User: The target is a DapH/DapD/GlmU-related protein from Actinomycetes, possibly just one domain of it. How does the starting minibinder sit on it?

Target: MSVVCCLGGIRIGAGVMIGPKTNLVTSGHPVPPAERREYTDAAPIVLEENVWLGAAVTVLPGVTIGRNSVVGAGAVVTRDVGPNTLVTGPAADERRSWNA

Starting binder: HHLLSARAMVAILAEGSLDEVREVAEDLRGMLEFVREHSDDPDLAAVMTTMFDHVQMRVEAGEVSESYRRGFRALAPMQLEILEEVQELMRHH

Reply: All structures and binding effects here come from computation, not measurement. The binder uses mainly helices 3 and 4. Helix 3 runs from the target's R95 and T88 across G72 and A73 to M17 and W52. Helix 4 covers the target's W52, V70 and W98 and forms salt bridges with its R96.

User: Binder M78, in helix 4, rests against target V70 and W98. Is the M78Q variant a weaker or stronger partner?

Reply: Weaker, the prediction suggests, and the complex cannot be modelled reliably. A polar amide probably suits this hydrophobic patch less well than methionine.

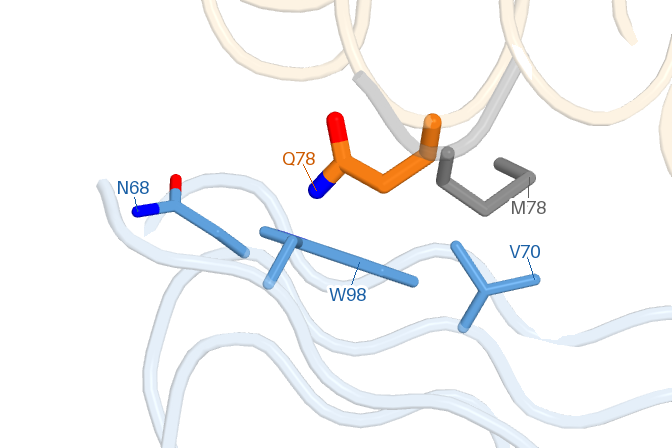
M78Q near target N68, V70 and W98, with the old side chain gray, the new one orange and target residues blue. Only one of the repeated predictions is pictured each time, with dashes for its possible hydrogen bonds; the discussion ignores those that don't recur across predictions.

User: Binder A74, in helix 4, grazes target N50, N68 and A100. Is predicted binding worse or better with A74G?

Reply: Better, so this becomes the running best. Glycine only brushes target N50 and N68, while binder I82 gains contact with target R96. Removing the methyl may let the helix settle more comfortably.

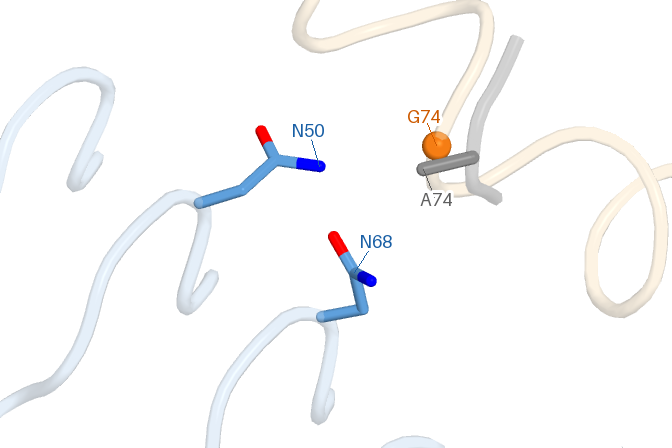
A74G beside target N50 and N68.

User: Binder P77, in helix 4, leans on target W98. Which direction does predicted binding move with P77A?

Reply: Downward. Alanine still touches W98, but proline's ring may fit the indole better or shape the helix usefully.

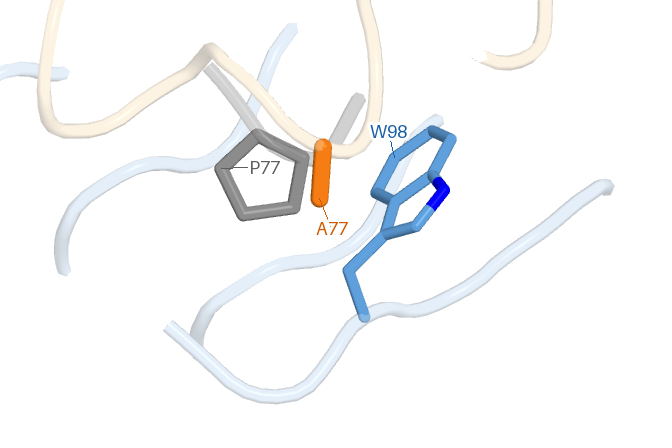
P77A beside target W98.

User: Binder L75, in helix 4, contacts target W52, N68 and V70. Does L75N make a weaker or stronger partner?

Reply: Stronger, by prediction, and L75N joins A74G in the running best. Asparagine keeps target W52 and V70 and trades N68 for W98. Binder F72 also reaches target M17, and binder M78 reaches target L86. A compact polar side chain may fit better between the tryptophans.

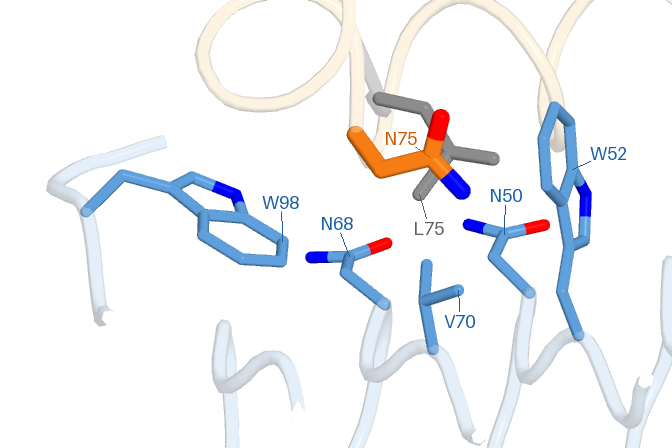
L75N among target N50, W52, N68, V70 and W98.

User: Binder R58, in helix 3, has no lasting contact with the target. Is modelled binding worse or better with R58Y?

Reply: Worse. Tyrosine makes no lasting contact either, yet binder N75 loses target V70 and W98, and binder P77 loses W98 too. The effect seems indirect, and the contacts do not reveal its cause.

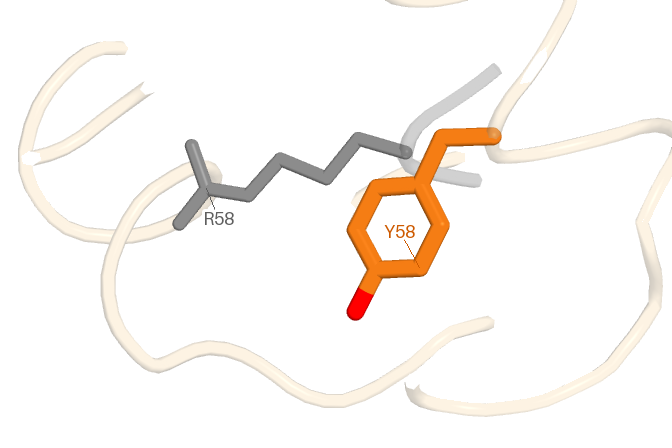
R58Y, with no target residue close enough to draw.

User: Binder S67, in helix 4, skims target A14, G15 and N50. Which way does predicted binding go with S67Y?

Reply: Downward, although tyrosine lies against target G15 and V16 and hydrogen bonds to V16's backbone. The added contacts do not explain the decline.

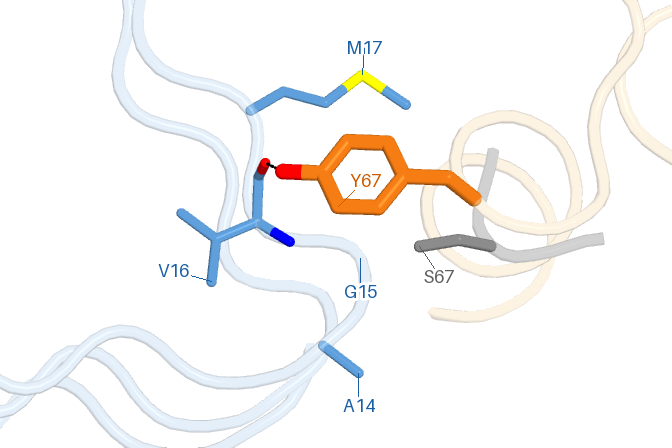
S67Y near target A14, G15, V16 and M17.

User: In the running best, binder G74 makes a backbone hydrogen bond to target W98. Is the G74T variant weaker or stronger?

Reply: Weaker, it appears from the model. Threonine meets target N68, but the hydrogen bond disappears and binder N75 loses target V70 and W98. Since glycine also beats alanine, there seems to be little room for a side chain.

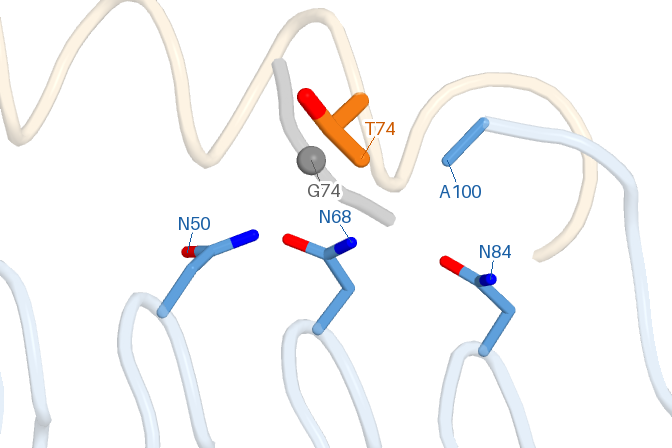
G74T near target N50, N68, N84 and A100.

User: Binder N75 nestles against target W52, V70 and W98. Is predicted binding worse or better with N75I?

Reply: Worse. Isoleucine touches target W52 and N68 but misses V70 and W98. Like leucine, it may be the wrong shape or too hydrophobic for this spot.

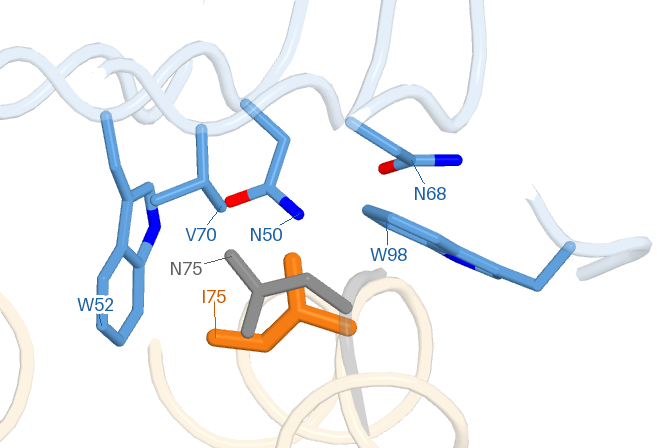
N75I among target N50, W52, N68, V70 and W98.

User: With the same asparagine and contacts as the baseline, which direction does computed binding move with N75Q?

Reply: Downward. Glutamine keeps those contacts and hydrogen bonds to target W52 and the backbones of N50 and N68. However, binder H54 loses target I18, and binder F72 loses target M17. The extra length may disturb neighboring packing, so an amide alone is not enough.

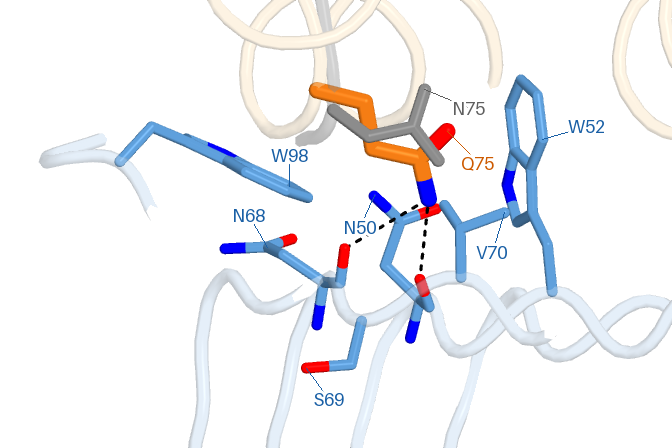
N75Q among target N50, W52, N68, S69, V70 and W98.

User: Binder A46, in helix 3, sits against target G72. Is the A46P variant a weaker or stronger partner?

Reply: Weaker, according to the prediction. Proline still touches G72, but binder N75 loses target W98 and binder M78 loses target L86. Its rigid ring may distort the helix or crowd this close approach.

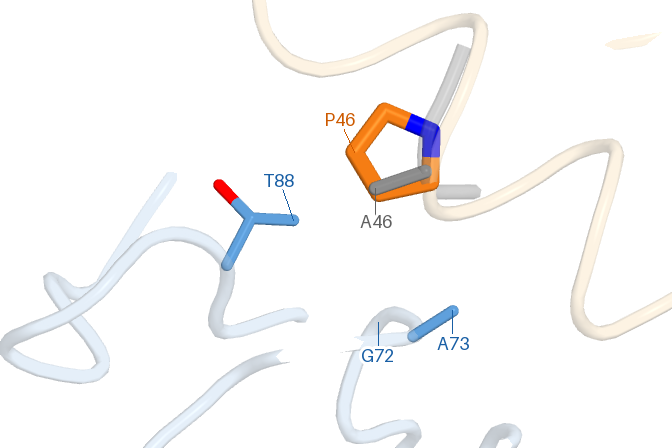
A46P near target G72, A73 and T88.

User: Is predicted binding worse or better with A46F, replacing that same alanine against target G72?

Reply: Much worse. Phenylalanine leaves G72 and meets target G89 instead, probably because the ring cannot fit where the methyl does.

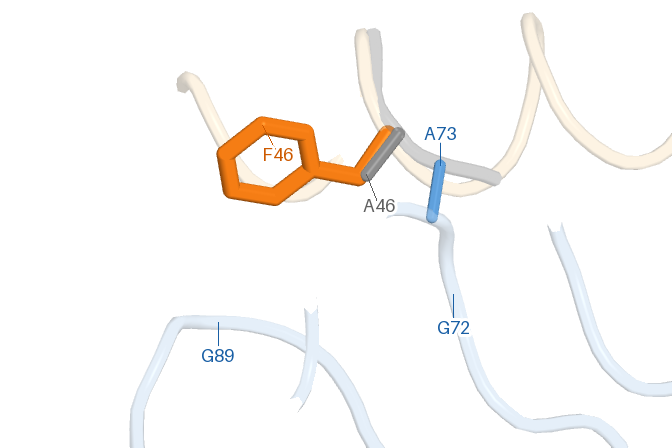
A46F near target G72, A73 and G89.

User: And which direction does predicted binding move with A46V, again at the target G72 contact?

Reply: Downward. Valine touches target G72 and A73, but binder D43, T50 and M78 lose their packing against target T88, G54 and L86, respectively. Even modest bulk seems to wedge the surfaces apart.

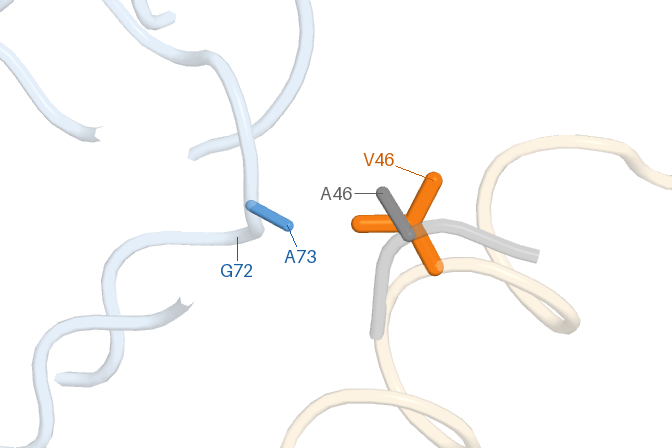
A46V beside target G72 and A73.

User: Binder G71, in helix 4, lightly touches target G15, N50 and W52. Is the G71R variant weaker or stronger?

Reply: Apparently neither: the prediction is about the same, so glycine stays. Arginine lies along target G15 and M17, and its backbone hydrogen bonds to target W52. The cost of ordering a long, flexible side chain may cancel those gains.

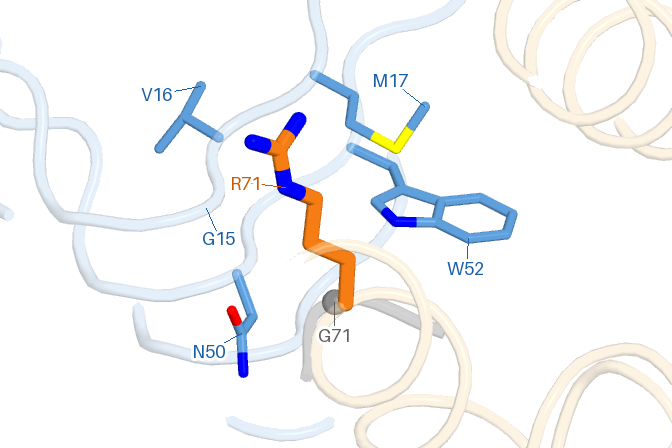
G71R near target G15, V16, M17, N50 and W52.

User: Binder N75 still contacts target W52, V70 and W98. Is modelled binding worse or better with N75M?

Reply: Far worse, and no dependable binding arrangement emerges. Asparagine outperforms leucine, isoleucine, glutamine and methionine, which suggests the site prefers something both short and polar.

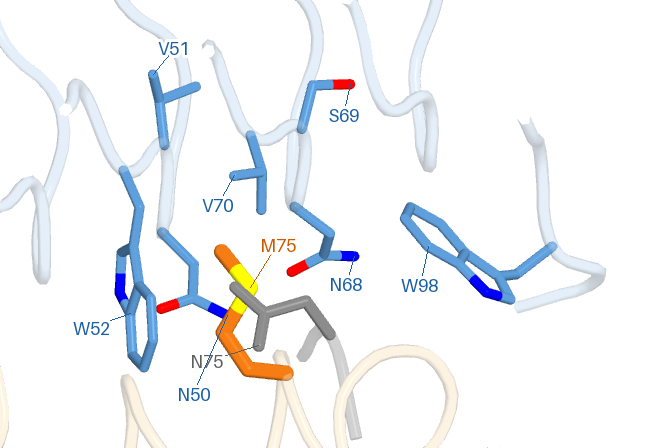
N75M among target N50, V51, W52, N68, S69, V70 and W98.

User: Binder G71 only brushes target G15, N50 and W52. Which direction does predicted binding move with G71S?

Reply: Upward, and G71S enters the running best. Serine rests against target G15 and hydrogen bonds to its backbone and to target W52. It plausibly secures these polar contacts with much less flexibility to surrender than arginine.

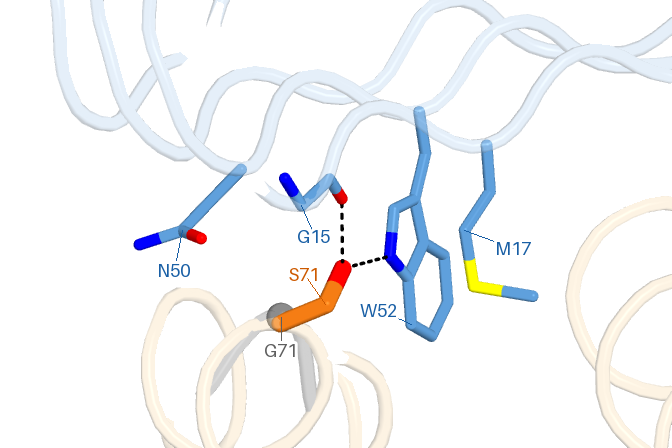
G71S near target G15, M17, N50 and W52.

User: Binder Q79, in helix 4, just grazes target W52. Is the Q79M variant a weaker or stronger partner?

Reply: Far weaker, the model indicates. Methionine presses against W52, but binder T49 loses target A73, binder N75 loses target V70, and binder G74 loses its hydrogen bond to target W98. The new contact may pull the binder out of position.

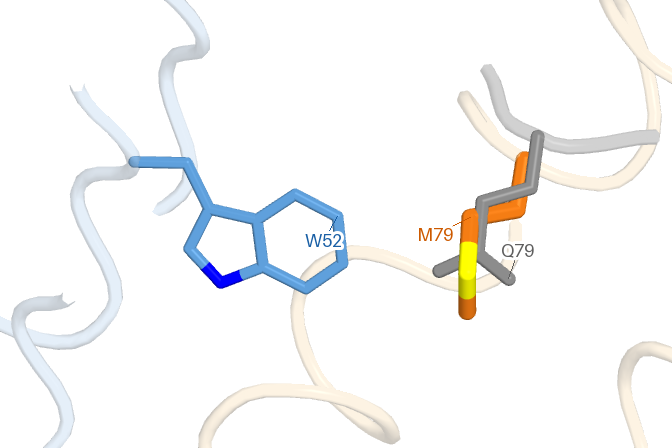
Q79M beside target W52.

User: Which design is best overall?

Reply: The one with G71S+A74G+L75N. It is predicted to bind far better than the start, with a confidently modelled interface.

Final binder: HHLLSARAMVAILAEGSLDEVREVAEDLRGMLEFVREHSDDPDLAAVMTTMFDHVQMRVEAGEVSESYRRSFRGNAPMQLEILEEVQELMRHH

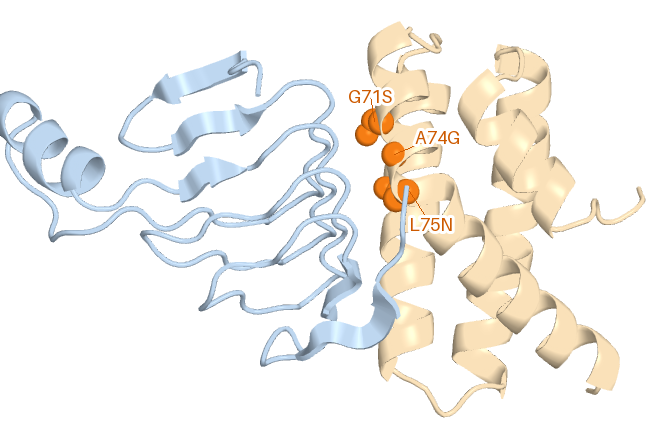
The final complex, with the target pale blue, the binder pale orange and side chains that differ from the start as orange spheres.

User: What does this target want from a binder?

Reply: On binder helix 4, the predictions favor small residues near the target's W52 and W98: serine at 71 for hydrogen bonds, glycine at 74 for clearance and asparagine at 75 for a compact polar fit. Around them, binder F72, P77 and M78 provide hydrophobic packing, while binder E81 and E85 pair with target R96.

On helix 3, they favor alanine at 46 against target G72. Binder D43 engages target T88 and R95, and binder T50 and H54 hydrogen bond to the target's backbone, though these three, like F72 and the glutamates, are untested by edits.

The predictions argue against larger residues at binder positions 46, 74 and 75, tyrosine at 58 or 67, alanine at 77, glutamine at 78 and methionine at 79. They favor preserving the fit of both helices over adding contacts at any one position.